Substitutions in a minibinder against a NUDIX domain-containing protein

The target was a NUDIX domain-containing protein from Bacillota.

Target sequence: MICEVYDLNRLKTYKYVVIIAKYHGKWILCKHKERDTWETAGGHIELGETPLDAAKRELFEETGAVSFDIKPIFDYWAADKTSDVNGSEANGMVFYADIKKLGDLPESEMEKVRCFETLPSNLTYKDITPKLFQHLDKNFKHLLSV

Starting binder: ESLFDRGKRRLERHLAAGLLTEADFRAFEQFLSAEADDEALAFFLRVLERRIRRRAERRARARQ

Co-folded model of the target and the binder:
């Protein structure tokens, strides 16, 4: 799996959004009902949505966040290294969110959310998620101040 | 009628019609109760109506 990060708005089209979110100073991650792994909130941009619309929707739907600040920070692209045979590419926009209030989880593919001081080892997208968090920490530290 | 009152009435109507799960009802009610400005409430309504439309479509297909 190859993952590359880009400055915001460098991609021509966007298929996905990813939301790196904090709640009370810790990273909030989601557990899919069918997996034993943790992932960021995110998903497909749907017809008629801007990337920001999709990010707000996915954040609420996958974490139950009911009050938050959210902004786009950078782009990413990822592909399977065997993508020349029915592989797929993911091109998306990464958002940073600061959740102020968290409610109950709506009906979704996610089972639950949890807060982490540092990323867990069992990540759903282990070739992507660490790279996004490293880029955030390296280039967007000013967003992480309290 | 305020956007808050409209949102509340829609939640109750859709729950009674079986177009919302209990989990959705609680989550949307908490969102509605937490937000005061019109932009957030308008966003709430768009997300709610989209989920309702999808559930109604699933019910219609299941009866065929």
């Amino acid at each position: 799996m190859i993952c590359e990060v880009y400055d915001l708005n460098r991609l021509k089209t966007y298929k996905y959004v990813v939301i790196i979110a904090k709640y009370h100073g810790k990273w909030i991650l989601c557990k899919h009902k069918e997996r034993d792994t943790w992932e960021t909130a995110g998903g497909h941009i749907e017809l008629g949505e801007t990337p920001l619309d999709a990010a707000k929707r996915e954040l609420f739907e996958e974490t139950g966040a009911v009050s938050f600040d959210i902004k786009p920070i950078f782009d990413y692209w990822a592909a399977d290294k065997t993508s020349d045979v029915n592989g797929s590419e993911a091109n998306g926009m990464v958002f940073y969110a600061d959740i102020k209030k968290l409610g109950d989880l709506p009906e979704s593919e996610m089972e639950k959310v949890r807060c982490f001081e540092t990323l867990p080892s069992n990540l759903t997208y282990k070739d992507i998620t660490p790279k996004l968090f490293q880029h955030l920490d390296k280039n967007f530290k000013h967003l992480l101040s309290v | 009628e305020s956007l808050f009152d409209r949102g509340k009435r829609r939640l109750e109507r859709h729950l009674a019609a079986g177009l919302l799960t209990e989990a959705d009802f609680r989550a949307f009610e908490q969102f509605l109760s937490a937000e005061a400005d019109d932009e957030a409430l308008a966003f709430f309504l768009r997300v709610l109506e989209r989920r309702i439309r999808r559930r109604a479509e699933r019910r219609a297909r299941a009866r065929q």

All structures and outcomes here were computed by a prediction model, and none was confirmed by experiment.

The first candidate changed L to E at position 32, in the binder's second helix, and scored far above the starting design. Neither residue held a steady contact with the target, so direct contacts do not explain the gain. Elsewhere, binder A23, Q30 and F43 gained contacts with target P106, V66 and D53, respectively. Binder F28 left target F60, and binder R26 lost its salt bridge to target D104. The substitution may have shifted how the helices sat. This candidate became the current lead.

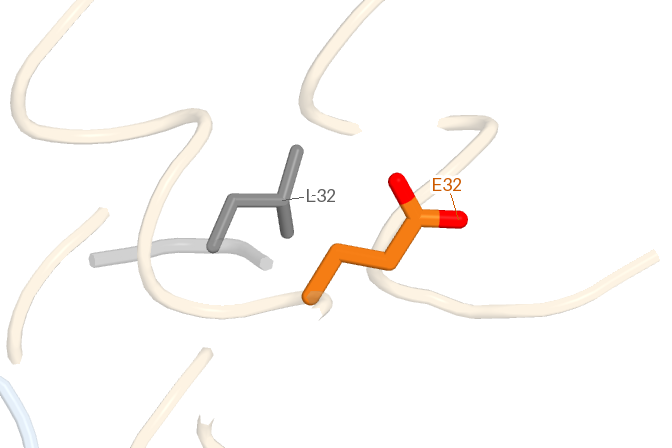
L to E at position 32, with the old binder laid onto the new pose, the old side chain gray and the new one orange; target residues, blue in close-ups, are too distant to be drawn here. In every panel, a dashed line is a polar contact in that particular model; only those that persist from model to model count as bonds in the text.

Changing R to Q at position 51, in the binder's third helix, made predicted binding much weaker. The arginine had formed a salt bridge with target E61 and a hydrogen bond to the backbone of target E107. Glutamine only hydrogen-bonded to E61, and probably engaged this acidic site too lightly.

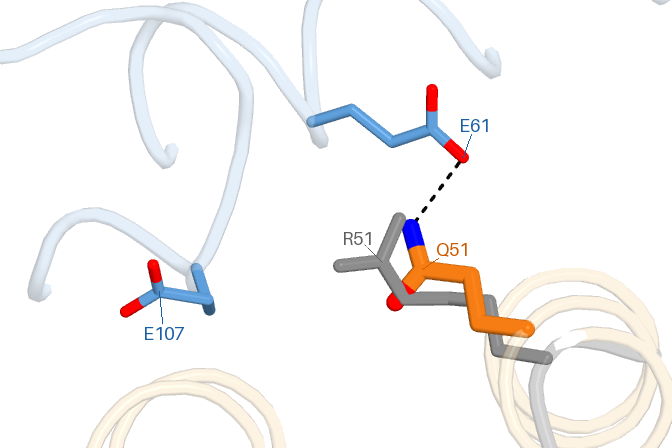
R to Q at position 51, with target E61 and E107.

R to K at position 50, in the same helix, was predicted to be neutral and was not adopted. Lysine kept the salt bridge to target E46. It lost arginine's close packing against that residue, but also its proximity to the like-charged target R57. Either positive side chain appeared to serve.

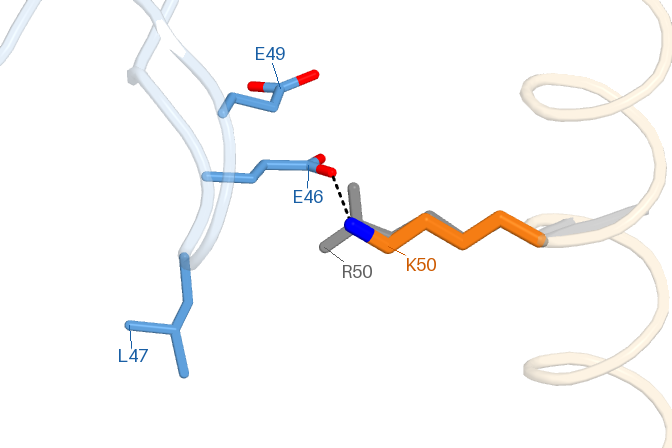
R to K at position 50, with target E46, L47 and E49.

With R to H at position 51, the candidate scored level with the current lead, which stayed in place. Histidine gave up the salt bridge and the bond to target E107, as glutamine had, but it both hydrogen-bonded to target E61 and rested against it. The ring's packing may have made up the difference, so a salt bridge did not seem essential here.

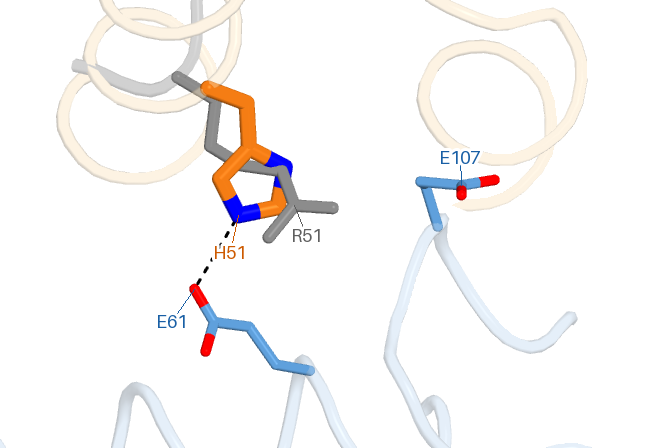
R to H at position 51, with target E61 and E107.

V to D at position 47, in the third helix, came out far behind in the prediction. Valine had nestled against R57, F60 and E61 of a target helix. With aspartate, the model could not place the binder reliably, leaving no new contacts to interpret. Burying a negative charge beside an aromatic ring and a glutamate was plausibly costly.

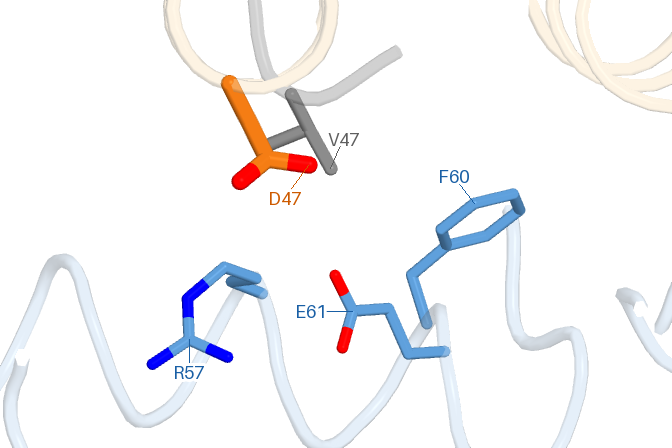
V to D at position 47, with target R57, F60 and E61.

A to L at position 27, in the second helix, was predicted to be strongly deleterious. Alanine had fitted against target F60 and P106, and leucine additionally reached target D104. Binder Q30 gained a hydrogen bond to the D104 backbone, but binder A23, D24 and Q30 lost contacts with target P106, E107 and V66, respectively. The larger side chain may have crowded a close fit.

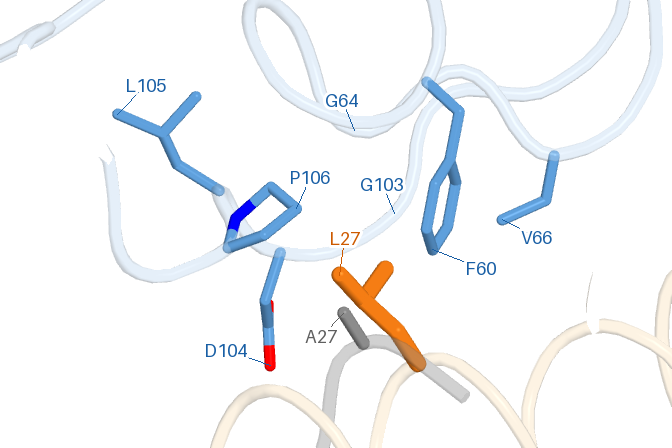
A to L at position 27, with target F60, G64, V66 and G103 through P106.

Predicted binding was weaker with F to W at position 31, a turn further along that helix. Phenylalanine had lain against target F60 and V66, whereas tryptophan touched V66 and F68. Binder R26 regained its salt bridge to target D104, but binder A23 and A27 left target P106, and binder D24 lost its bond to target E107. The bigger ring apparently suited this nonpolar patch less well.

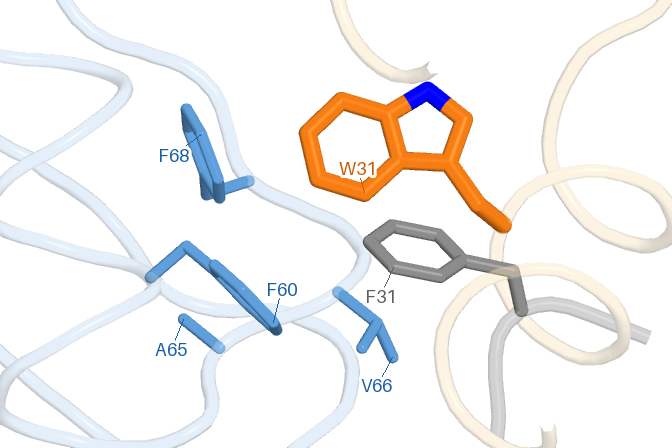
F to W at position 31, with target F60, A65, V66 and F68.

The candidate with R to E at position 54, in the third helix, scored below the current lead. A salt bridge to E46, in a target loop, gave way to a pairing of negative charges. Repulsion in place of attraction was the likely cause.

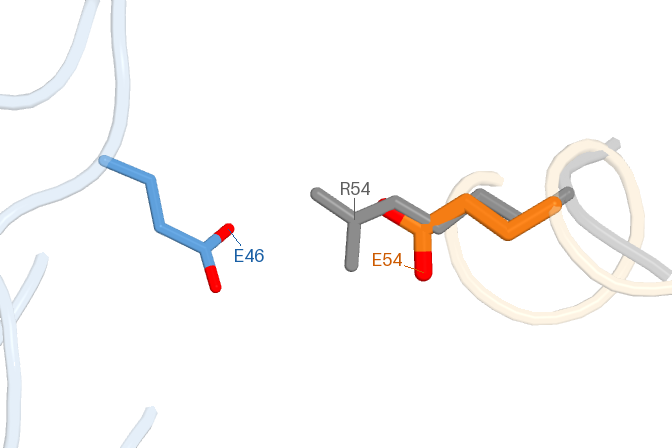
R to E at position 54, with target E46.

T to S at position 21, in the loop before the binder's second helix, came out ahead in the prediction. Both residues lay against target E107, so the contacts offer no clear reason. Serine keeps the hydroxyl and drops a methyl group, which might have eased the local fit. This candidate, carrying E32 and S21, became the current lead.

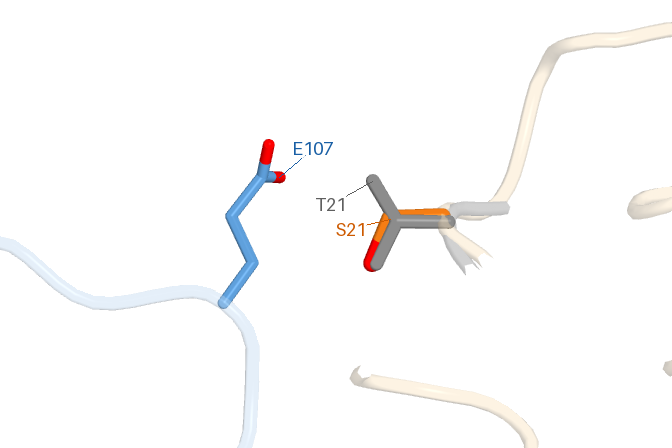
T to S at position 21, with target E107.

A to E at position 34, in the second helix, left the binder less likely to bind, by the model. Glutamate retained alanine's contact with target V66 and added a salt bridge to target K101. That pairing may not have repaid the cost of drawing a charged group out of water beside a nonpolar residue.

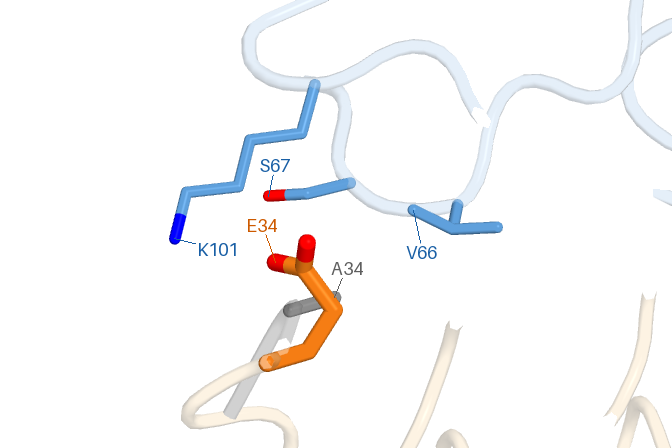
A to E at position 34, with target V66, S67 and K101.

A to L at position 27, now made alongside S21, scored below the current lead. Leucine kept alanine's partners, target F60 and P106, and extended to G64, V66 and G103. Binder Q30 bonded to the target D104 backbone and binder V47 met target F60, while binder A23 left target E107. The penalty was milder than before, but wider contact again did not help, suggesting a site suited to a small residue.

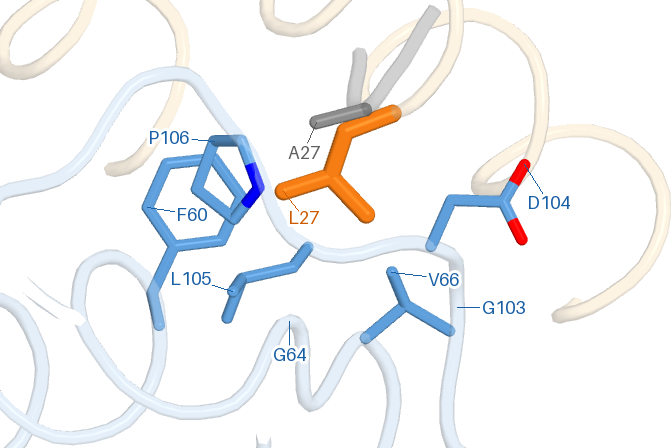
A to L at position 27 in the S21 binder, with target F60, G64, V66 and G103 through P106.

F to W at position 31, likewise repeated with S21 present, fell far behind in the prediction. This time tryptophan touched the same target residues as phenylalanine, F60 and V66, so the contacts do not account for the drop. Taken together, the tryptophan candidates suggested that ring shape mattered.

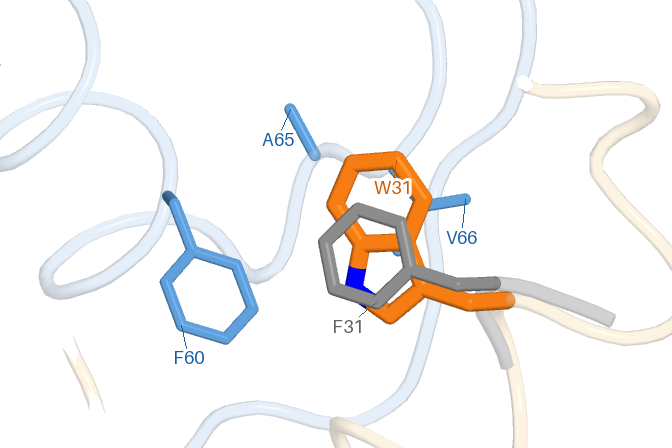
F to W at position 31 in the S21 binder, with target F60, A65 and V66.

S to D at position 33, in the second helix, left predicted binding essentially unchanged and was not carried forward. Serine had hydrogen-bonded to K101 on a target strand, while aspartate only grazed it despite their opposite charges. That hydrogen bond seemed to contribute little.

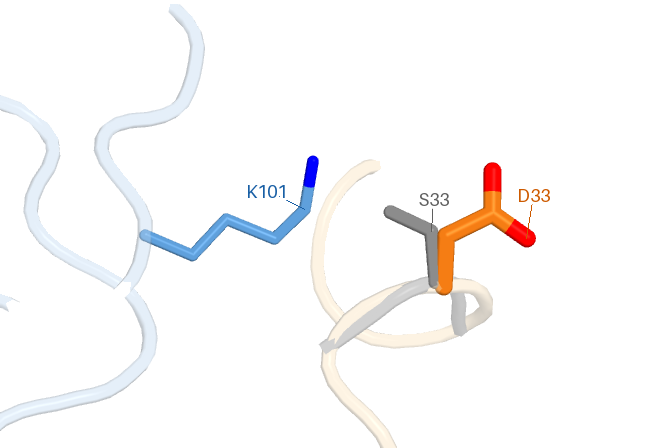
S to D at position 33, with target K101.

For F to Q at position 44, in the third helix, the model predicted much weaker binding. Phenylalanine had touched target F60 and F68, and glutamine reached only F60. A polar amide was probably a poor replacement for a ring in this aromatic cluster.

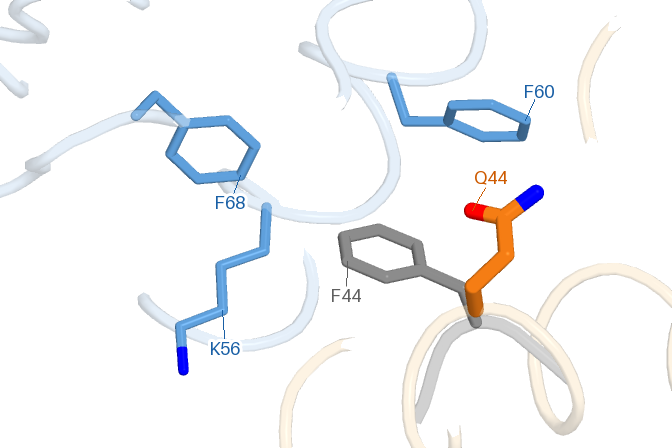
F to Q at position 44, with target K56, F60 and F68.

D to G at position 24, early in the second helix, scored far below the current lead. Aspartate had hydrogen-bonded to the backbone of target E107, despite sharing that residue's charge, and glycine merely brushed P106 and E107. Binder A23 also left E107, while binder R26 and Q30 gained polar contacts with target D104. Those gains apparently could not replace the backbone bond, and glycine may also have loosened the helix.

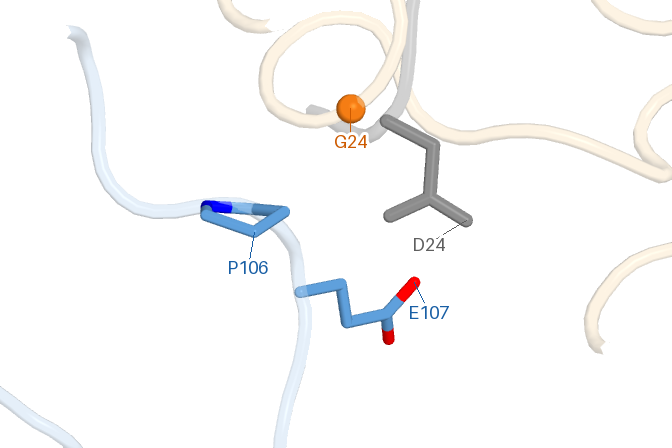
D to G at position 24, with target P106 and E107.

D to F at position 24 made the binder much less likely to bind, by the model. The ring spread over target F60, E61, P106 and E107, but could not supply aspartate's hydrogen bond. Binder R51 and R55 lost their polar links to E107, and binder Q30 lost its packing against target D104. Since glycine and phenylalanine both removed the like charge and both fared poorly, aspartate's bond seemed to outweigh any repulsion.

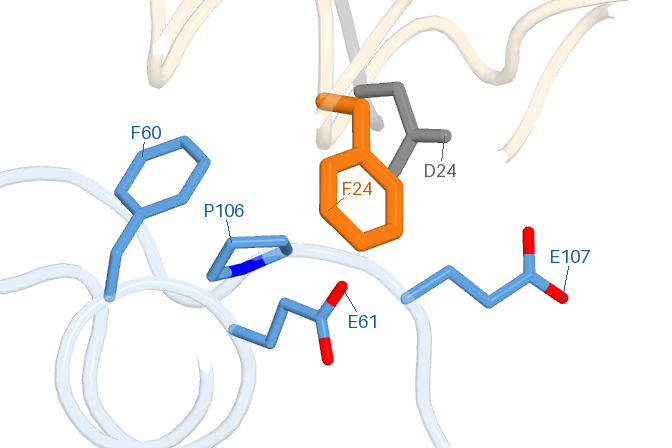
D to F at position 24, with target F60, E61, P106 and E107.

F to M at position 44 was predicted to be deleterious. Methionine preserved the contacts with target F60 and F68, and its penalty was smaller than glutamine's. Nonpolar character probably helped, although a flexible chain seemed to fit between these rings less well than another flat ring did.

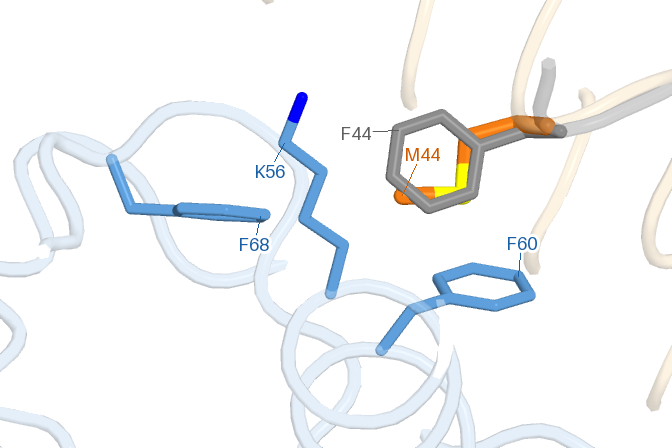
F to M at position 44, with target K56, F60 and F68.

The candidate with F to D at position 43, in the third helix, came out far behind in the prediction. Phenylalanine had stretched across target D53, K56 and R57, whereas aspartate met only K56, forming a salt bridge. Binder R50 gained contacts around target E46, L47 and E49, but binder S21 and A23 lost theirs with the target's P106–E107 segment. Charged residues have nonpolar stems, and covering those was probably worth more than the new charge pair.

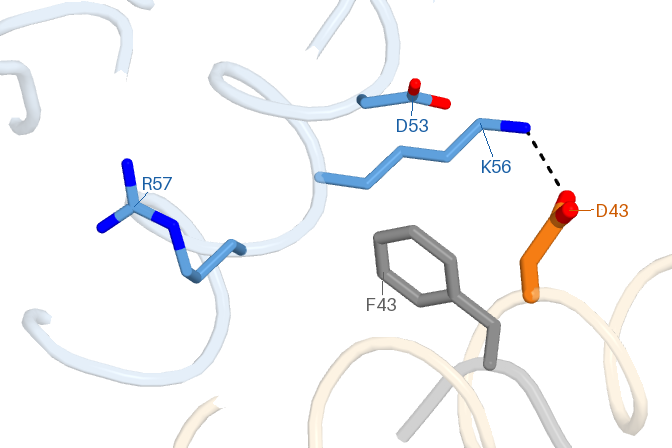
F to D at position 43, with target D53, K56 and R57.

With F to L at position 31, predicted binding was much weaker. Leucine still touched target V66 but no longer reached F60. Binder V47 met F60 instead, and binder Q30 gained a hydrogen bond to target D104, evidently without compensating. With both a smaller and a larger residue scoring lower, phenylalanine appeared the closest match in shape.

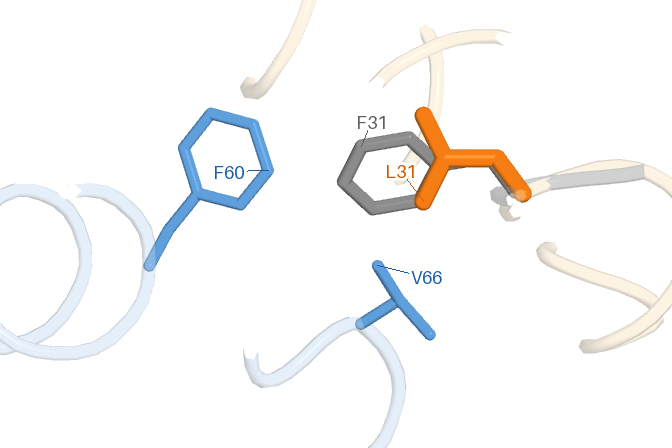
F to L at position 31, with target F60 and V66.

The best design overall carried L to E at position 32 and T to S at position 21. It scored far above the starting design, and its interface was predicted with confidence.

Final binder: ESLFDRGKRRLERHLAAGLLSEADFRAFEQFESAEADDEALAFFLRVLERRIRRRAERRARARQ

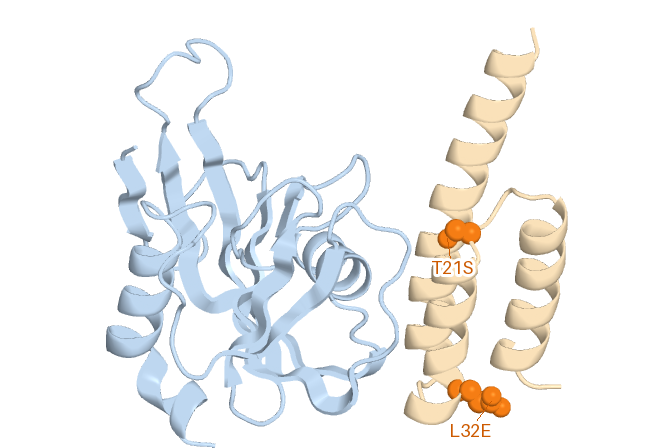
The whole final complex, with the target pale blue, the binder pale orange and the side chains that differ from the start as orange spheres.

For this target, the predictions favor a close nonpolar fit around its F60, V66, F68 and P106. On the binder, that means phenylalanine at positions 31 and 44 and small alanines at 27 and 34. Phenylalanine at 43 and valine at 47 cover the neighboring target helix, where nonpolar side chains are favored even against charged residues.

Around this core, the predictions favor aspartate at binder position 24 to bond with the backbone of target E107, and positive residues facing target E46: arginine at 54 and arginine or lysine at 50. Position 51 accepts arginine or histidine against target E61, but glutamine is disfavored. Position 33 tolerates serine or aspartate. Glutamate at 32 and serine at 21 are favored, though their own contacts do not show why.

The predictions argue against extra bulk at binder position 27, other side-chain shapes at 31 and 44, removal of the aspartate at 24, and negative charge at 34, 43, 47 or 54. They also caution against judging a substitution by the contacts it adds, since the new salt bridges at 34 and 43 both came with weaker predicted binding.